# Interface edits in a minibinder against the Pseudomonas NMDAR2C subunit

The target is the N-methyl-D-aspartate receptor NMDAR2C subunit from Pseudomonas, or possibly one domain of it.

Target sequence: MPLNHTELEDRWHRLWRALGAAPAAGAFDYLCMQYSEPGRHYHTLEHIAACLEHFDSWRHLADKPHLVELALWLHDVIYDTHRVDNEACSAQYAITLLTAAGVPEYIPAVEAMIMATNHQTGSQADDCGLVLDIDLAVLAQPPQAYKSYQQAVQQEFAWVPDDLFRAGRADVLRGLLSCHPLYGHPEISAAWEAIARSNIESELLELEGPQSN

Starting binder sequence: SEEILAKAEEYLSFMEQGDPVADDDFFNKLFSDPEFRALMKLPATGEIIIKIYKVYGKHFLKWGKKNNFFGSI

Folding the sequences together gives this model.
């Protein structure tokens, strides 16, 4: 069952109690505002809630579970498809939030986890890898749900001419397929890898097939 | 539309004057400019992208793919 707004707010405050700190007043409202911005179709509060739900299933893999959870909350807080530095901007928000909360010692780990979600490097069996694997949970959905995710991302890039979007999307997907394994944690790979690869391969056939218009 | 295209042409003119070889730093600076970002959020942004592609060709395509600018996860 996806968490509703009240449940998400309660969870946010429980996280900060576990961190031994309090977030700046209005931080949760700011997150909700950012994750409900016009133009977000996939990268919404629903995506964050889904990541947190998956984390509950995989929490035992985390060395620092409260820092992993915070990174999941924040990793898309700044998201604008016209930018190329979204992860750096989201990490900067995390730095500001943690500094204001008086726990700057958490910054190196949280920053590294958020920056890892740019998917420029492969996943490993550590806390950064856990954040990456959970961020990619969507790839392992049943085909119909994968198609809905695919269409939502395409809507976020609607301003990009179709041929350029198709080429760029295909390049991203080929990059994911080149990772062996795709998911860095063995338990997650065992659960999700085959399904995710099948979905990615099916989308690539659509993007690069005879009807690539 | 016409106003947006005129602003895009103005920005492209400035960029053409500055760097004879388009590289990652050139495009990173362009798409990090707050004024250019505001322009990119207006209607007809696709026409602006097509004009950039016509001027810079394969260099723009390579940069955009590298940076997930045209599409991401």
């Amino acid at each position: 069952m996806p968490l509703n707004h009240t449940e998400l707010e309660d969870r946010w405050h429980r996280l900060w109690r576990a961190l031994g700190a309090a977030p700046a007043a209005g931080a949760f409202d700011y997150l909700c505002m950012q994750y409900s911005e016009p133009g977000r179709h996939y990268h919404t509060l629903e995506h964050i809630a889904a990541c947190l739900e998956h984390f509950d299933s995989w929490r035992h893999l985390a060395d620092k579970p409260h820092l992993v959870e915070l990174a999941l909350w924040l990793h898309d807080v700044i998201y604008d498809t016209h930018r190329v530095d979204n992860e750096a901007c989201s990490a900067q928000y995390a730095i500001t939030l943690l500094t204001a909360a008086g726990v700057p010692e958490y910054i190196p780990a949280v920053e590294a986890m958020i920056m890892a979600t740019n998917h420029q490097t492969g996943s490993q069996a550590d806390d950064c890898g856990l954040v990456l694997d959970i961020d990619l949970a969507v790839l392992a959905q049943p085909p119909q749900a994968y198609k809905s995710y695919q269409q939502a991302v395409q809507q976020e890039f609607a301003w990009v001419p179709d041929d350029l979007f198709r080429a760029g999307r295909a390049d991203v997907l080929r990059g994911l397929l080149s990772c062996h394994p795709l998911y860095g944690h063995p338990e997650i790979s065992a659960a999700w890898e085959a399904i995710a690869r099948s979905n990615i391969e099916s989308e690539l056939l659509e993007l690069e097939g005879p009807q690539s218009n | 539309s016409e106003e947006i295209l005129a602003k895009a042409e103005e920005y492209l003119s400035f960029m053409e004057q500055g760097d004879p070889v388009a590289d990652d730093d050139f495009f990173n600076k362009l798409f990090s400019d707050p004024e250019f970002r505001a322009l990119m959020k207006l209607p007809a942004t696709g026409e602006i992208i097509i004009k950039i592609y016509k001027v810079y060709g394969k260099h723009f395509l390579k940069w955009g793919k590298k940076n997930n600018f045209f599409g991401s996860i």

All structures and binding effects are computed rather than measured, and may be mistaken.

## The binder's middle helices and C-terminal loop

Design 1 makes L5→E and F27→H, in helices 1 and 2, where neither original residue consistently touches the target. Against the starting sequence, predicted binding is much weaker. No reliable complex emerges, perhaps because polar replacements disturb the binder's own hydrophobic packing.

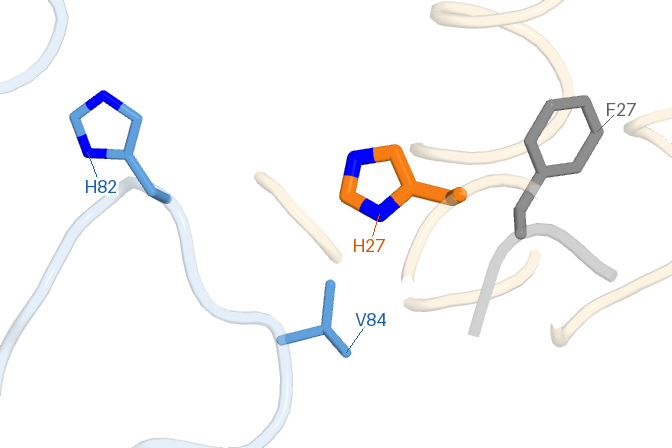
Binder F27→H with target H82 and V84; close-ups show the old side chain in gray, the new in orange and target residues in blue. In every panel, a dashed line is a polar contact in that particular model; the discussion ignores those that don't recur across predictions.

Design 2 introduces G71→W and S72→F in the C-terminal loop. G71 grazes target F157, G168 and nearby residues, while S72 contacts target F157 and forms a backbone hydrogen bond with R169. The variant is predicted to reduce affinity greatly. Its placement is uncertain, suggesting that the loop lacks room for both rings or needs glycine's flexibility.

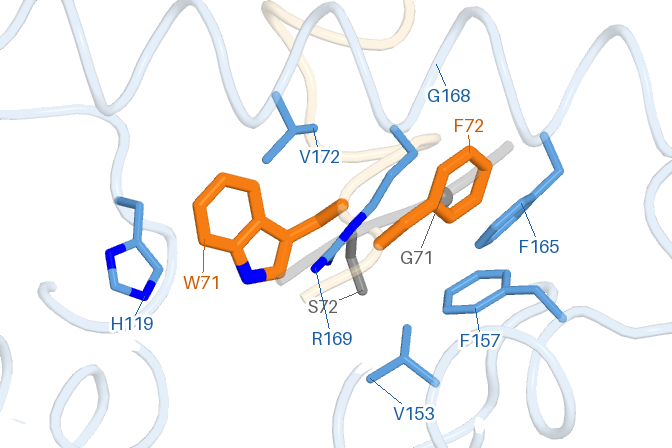
Binder G71→W and S72→F with target F157, G168, R169 and V172.

Design 3 combines R37→P in helix 3 with G71→S at the same loop glycine. R37 lies against the like-charged target R83 and forms a salt bridge with target D85. For predicted binding, the pair is very harmful. No clear binding mode is found; proline cannot form the salt bridge and may distort the helix, though losing glycine could also matter.

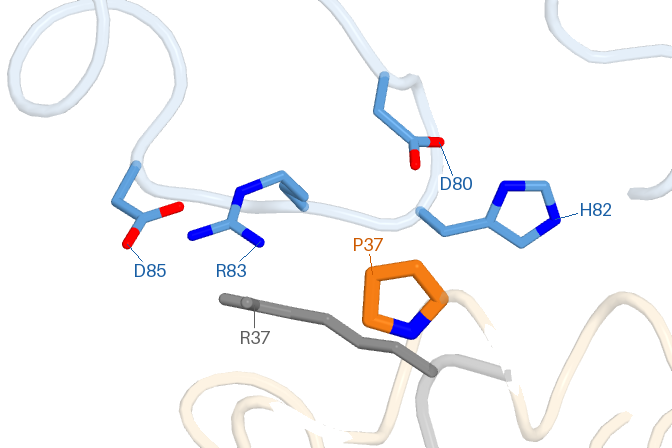
Binder R37→P with target D80, H82, R83 and D85.

Design 4 makes the loop edits T45→L and I73→Q. T45 touches target W159, and the terminal I73 nestles among target H119, L136, V172 and L176. The edits sharply weaken modelled binding. The complex is poorly defined, plausibly in part because polar glutamine is ill suited to that largely hydrophobic pocket.

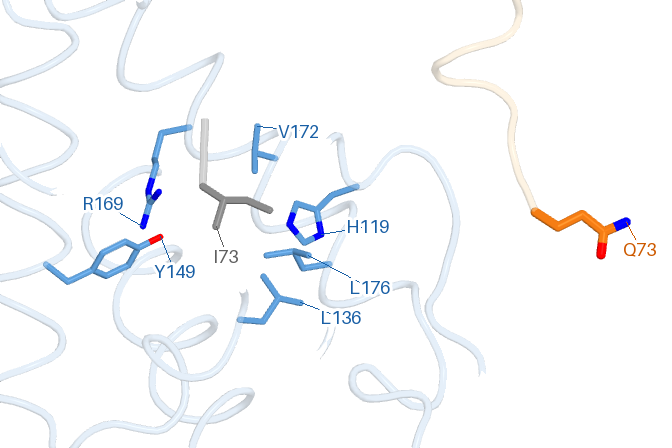
Binder I73→Q, overlaid on the parent pose, with target H119, L136, V172 and L176.

## The helices and loop around target W159–L164

Design 5 pairs L5→E with G57→A in helix 4; neither original residue holds a target contact. The pair is likely a large improvement, and the design becomes the parent sequence. A57 meets target L164, and the binder shifts, bringing Y11 onto target P161 and F14 onto target W159 and V160. Binder R37 loses its salt bridge but escapes the charge of target R83, and M40 loses its hydrogen bond to target H82. Alanine may both steady the helix and add hydrophobic contact, although its effect is not isolated.

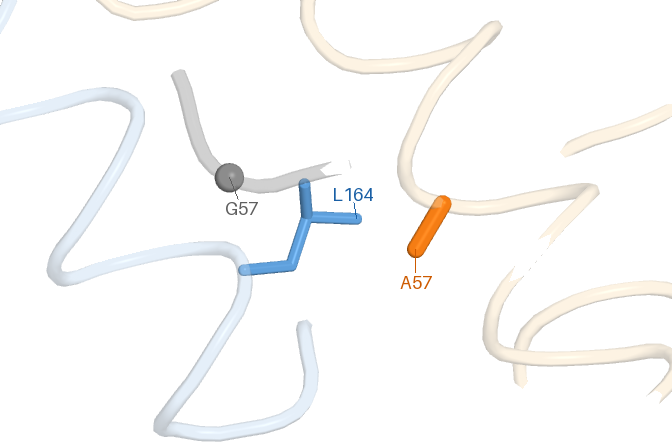
Binder G57→A with target L164, the old binder overlaid on the new pose.

Design 6 carries G18→A in helix 1, where glycine brushes target W159, plus F27→H and F31→N at helix 2 positions lacking persistent target contacts. Relative to the parent sequence, predicted binding is much weaker. The binder cannot be placed reliably, possibly because the phenylalanines support its fold.

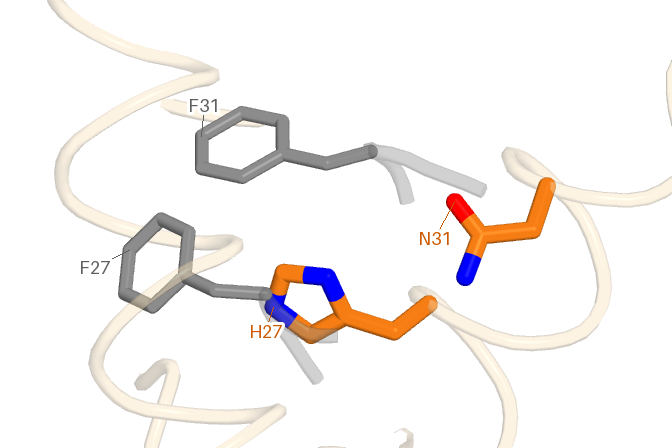
Binder F27→H and F31→N, overlaid on the parent pose, with no target residue close enough to draw.

Design 7 combines P20→L, F27→H and F36→Y, in helices 1, 2 and 3, all at positions without stable target contacts. The variant is expected to lower affinity greatly, and its bound arrangement is unresolved. This outcome is common to the designs containing F27→H, suggesting a structural role for F27, though the edit never appears alone.

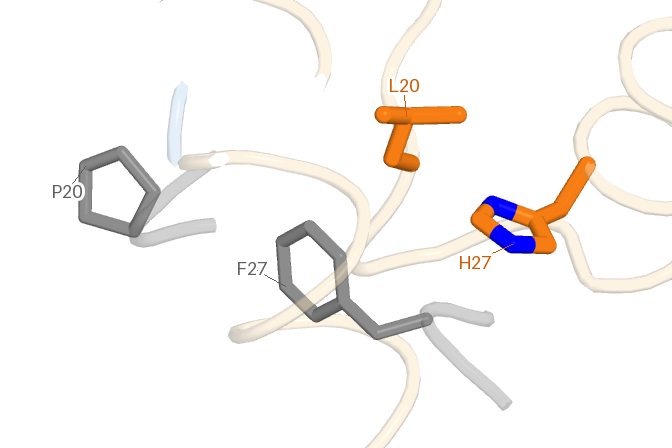
Binder P20→L and F27→H, overlaid on the parent pose, with no target residue in drawing range.

Design 8 makes I4→E and D19→S in helix 1, where neither residue regularly meets the target. For predicted binding, the edits are essentially inconsequential, and the parent sequence stays. The replacements also make no lasting contact, which probably explains the tolerance.

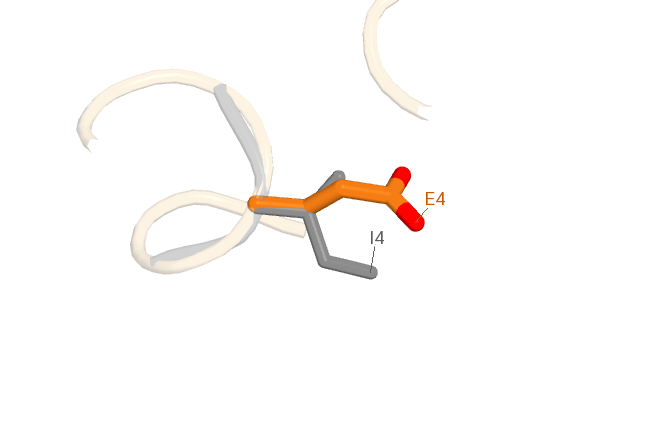
Binder I4→E, with no target residue near enough to show.

Design 9 introduces Y53→H, F70→T and I73→V. Y53, in helix 4, touches target P161 and hydrogen-bonds to D163. In the loop, F70 covers target F157, V160, L164, F165 and G168, while I73 contacts target H119 and L136 and makes a backbone hydrogen bond with H43. The edits greatly weaken computed binding. H53 retains the hydrogen bond and V73 keeps its partners, but T70 only grazes target F157, and binder Q17 leaves target W159. Loss of the broad phenyl surface is the likeliest cause.

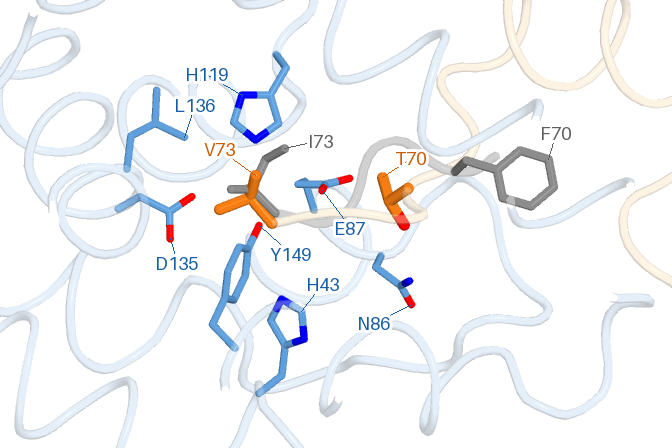
Binder I73→V and F70→T with target H43, H119, L136 and Y149.

Design 10 joins I4→E, away from the interface, with G18→A, beside target W159. The pair is likely a major setback, and yields no dependable complex. Since I4→E is tolerated in design 8, suspicion falls on alanine at position 18 in this sequence background.

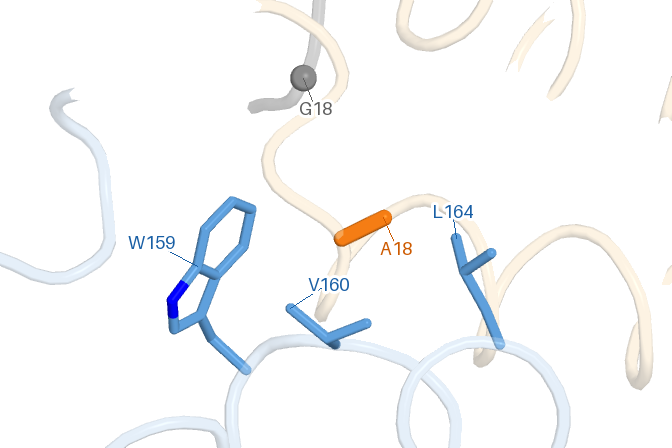
Binder G18→A, overlaid on the parent pose, with target W159, V160 and L164.

Design 11 joins G18→A with P20→L and, in helix 4, G46→P. Of the original residues, only G18 reaches the target, lightly at W159. Compared with the parent sequence, predicted binding is stronger, and all three edits are carried forward. A18 still only brushes target W159, and L20 and P46 form no stable contacts. Elsewhere, binder Q17 gains a hydrogen bond to target H82, F69 reaches target V160 and S72 reaches target F157. Binder F60 leaves target L164, and F70 leaves target F157 and V160. Removing one proline and adding another may reshape the helices enough to accommodate alanine, but no single edit can be credited.

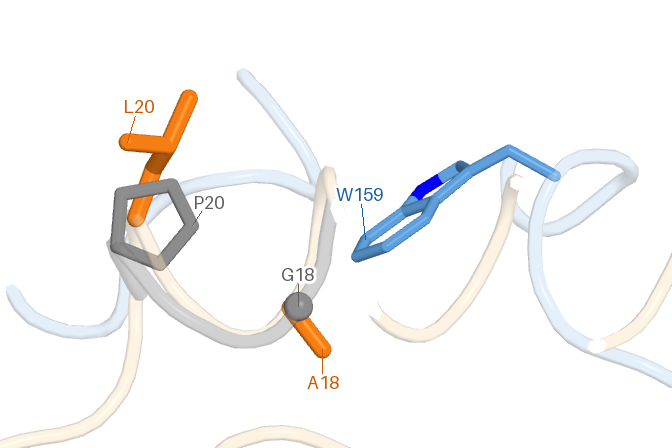
Binder G18→A and P20→L with target W159.

## The loop phenylalanines and neighboring helices

Design 12 makes D24→A, at a helix 2 position off the interface, and F70→R, where the ring now rests on target L164 and G168. The variant is predicted to reduce affinity sharply. R70 only skims target F157 and V172, binder N68 loses its hydrogen bond to the target N118 backbone, and S72 leaves target F157. A charged side chain probably suits this nonpolar surface poorly.

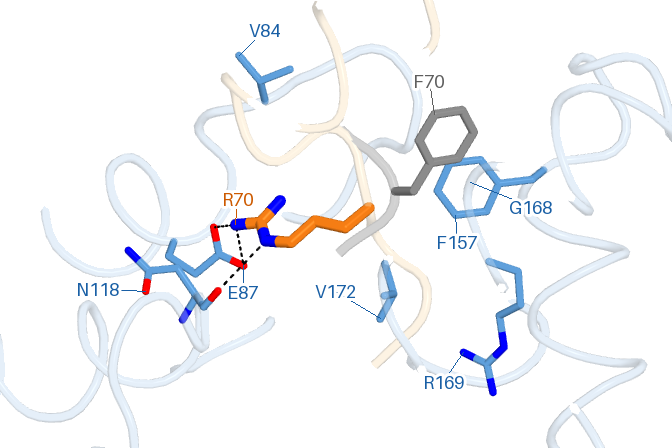
Binder F70→R with target N118, F157, G168, R169 and V172.

Design 13 combines A57→W and F70→H, both at residues touching target L164. For modelled binding, the pair is highly detrimental. No trustworthy placement results; tryptophan may overcrowd a space that fits alanine, while histidine offers a more polar ring than phenylalanine.

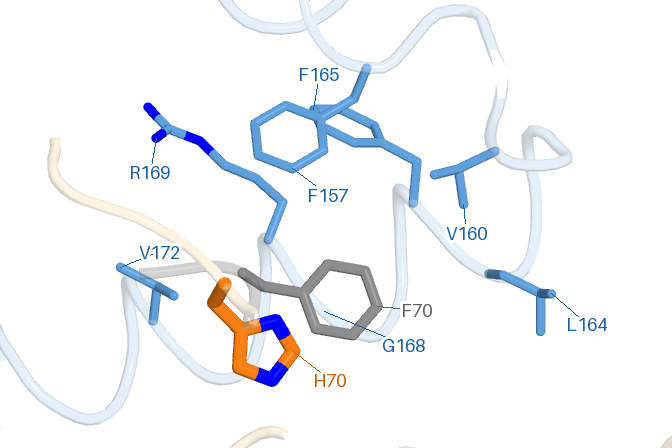
Binder F70→H with target F157, L164, F165 and G168.

Design 14 makes A18→V, at the edge of target W159, and F70→V, over target L164 and G168. The edits greatly weaken predicted binding. V18 contacts target W159 more fully, and V70 meets target F165 and G168. However, binder F69 trades target F157 and V160 for H82 and R83, and N68 loses its hydrogen bond to target Q120. Hydrophobicity alone may be insufficient at position 70, where a larger ring could keep the loop seated.

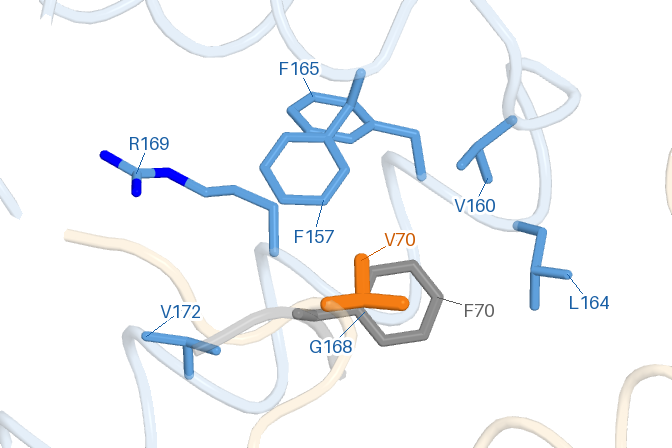
Binder F70→V with target F157, V160, L164, F165 and G168.

Design 15 introduces Y53→N and F70→N. Y53 contacts target P161 and D163, hydrogen-bonding to the latter, and F70 lies on target L164 and G168. The pair is likely a large setback. N53 merely grazes target L164, while N70 hydrogen-bonds to the target N118 backbone and binder N68 ceases to. That exchange apparently cannot compensate for the lost aromatic packing.

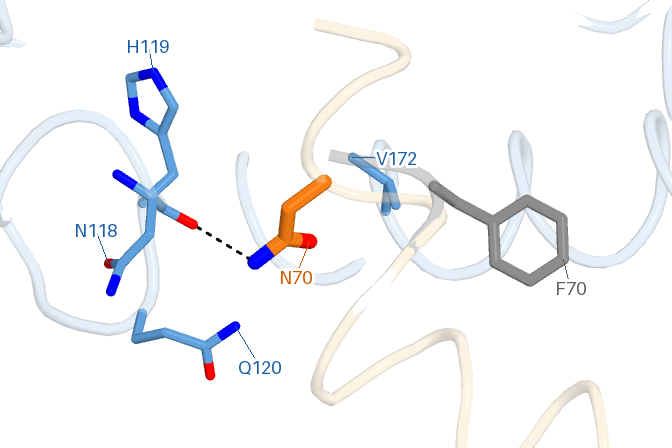
Binder F70→N with target N118, H119, Q120 and V172, the old binder overlaid on the new pose.

Design 16 makes A18→G, restoring glycine beside target W159, and K51→F, at a helix 4 position with no regular target contact. Against the parent sequence, expected binding is much weaker. The complex is too uncertain for contacts to explain this; glycine could loosen helix 1, or the added phenylalanine could alter the fold.

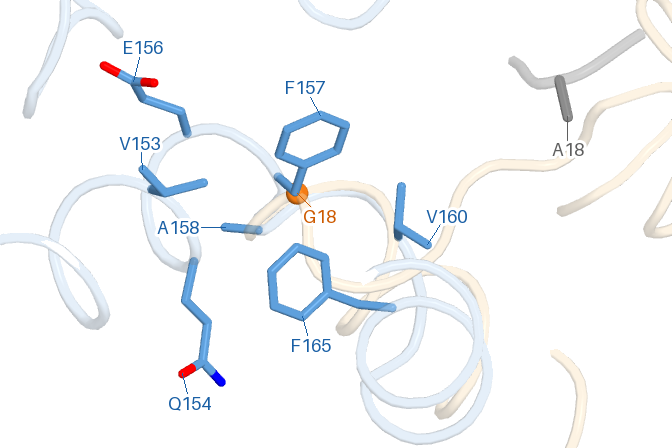
Binder A18→G, overlaid on the parent pose, with target E156, F157, A158 and V160.

Design 17 pairs A18→L with F69→L. A18 lightly touches target W159, while F69 spans target V84, F157, W159 and V160. The variant is predicted to reduce affinity. L18 makes the same marginal contact, and L69 keeps only target V84. Binder Y53 and F60 gain contact with target L164 as F70 loses it, and S72 leaves target F157. Leucine probably cannot bridge the surface that the phenyl ring covers.

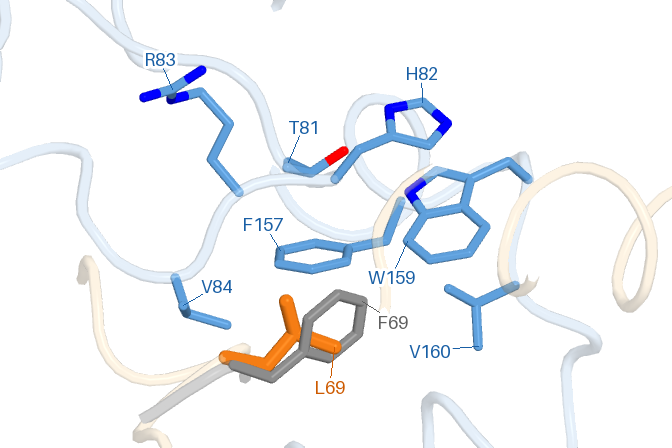
Binder F69→L with target V84, F157, W159 and V160.

## The complete interface

Design 11 is the best overall, with predicted binding far stronger than that of the starting sequence. It carries L5→E, G18→A, P20→L, G46→P and G57→A, and its interface is modelled with confidence.

Final binder sequence: SEEIEAKAEEYLSFMEQADLVADDDFFNKLFSDPEFRALMKLPATPEIIIKIYKVYAKHFLKWGKKNNFFGSI

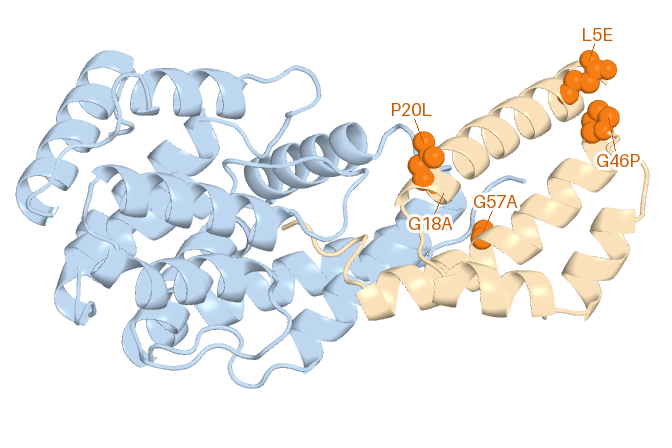
The final complex, with the target in pale blue, the binder in pale orange and side chains that differ from the start as orange spheres.

The predictions favor a binder that covers the largely hydrophobic target surface from F157 to G168 with aromatic side chains. Binder Y11, F14 and Y53 gather around target P161, F69 links target V84 to F157, W159 and V160, and F70 rests on target L164 and G168. A small alanine at binder position 57 and the aliphatic L61 add to the packing around target L164, while the hydrophobic terminal I73 sits against target H119 and L136. Polar side chains supply hydrogen bonds, from binder Q17 to target H82, Y53 to target D163, and N68 to target N118 and Q120.

The predictions disfavor smaller, polar or charged replacements for binder F70, leucine at 69, glutamine at 73, bulky residues at 57, 71 and 72, and proline at 37. They also disfavor polar replacements for the helix 2 phenylalanines, and favor alanine at 18 only alongside L20 and P46. Because every design combines edits, each of these preferences remains an inference.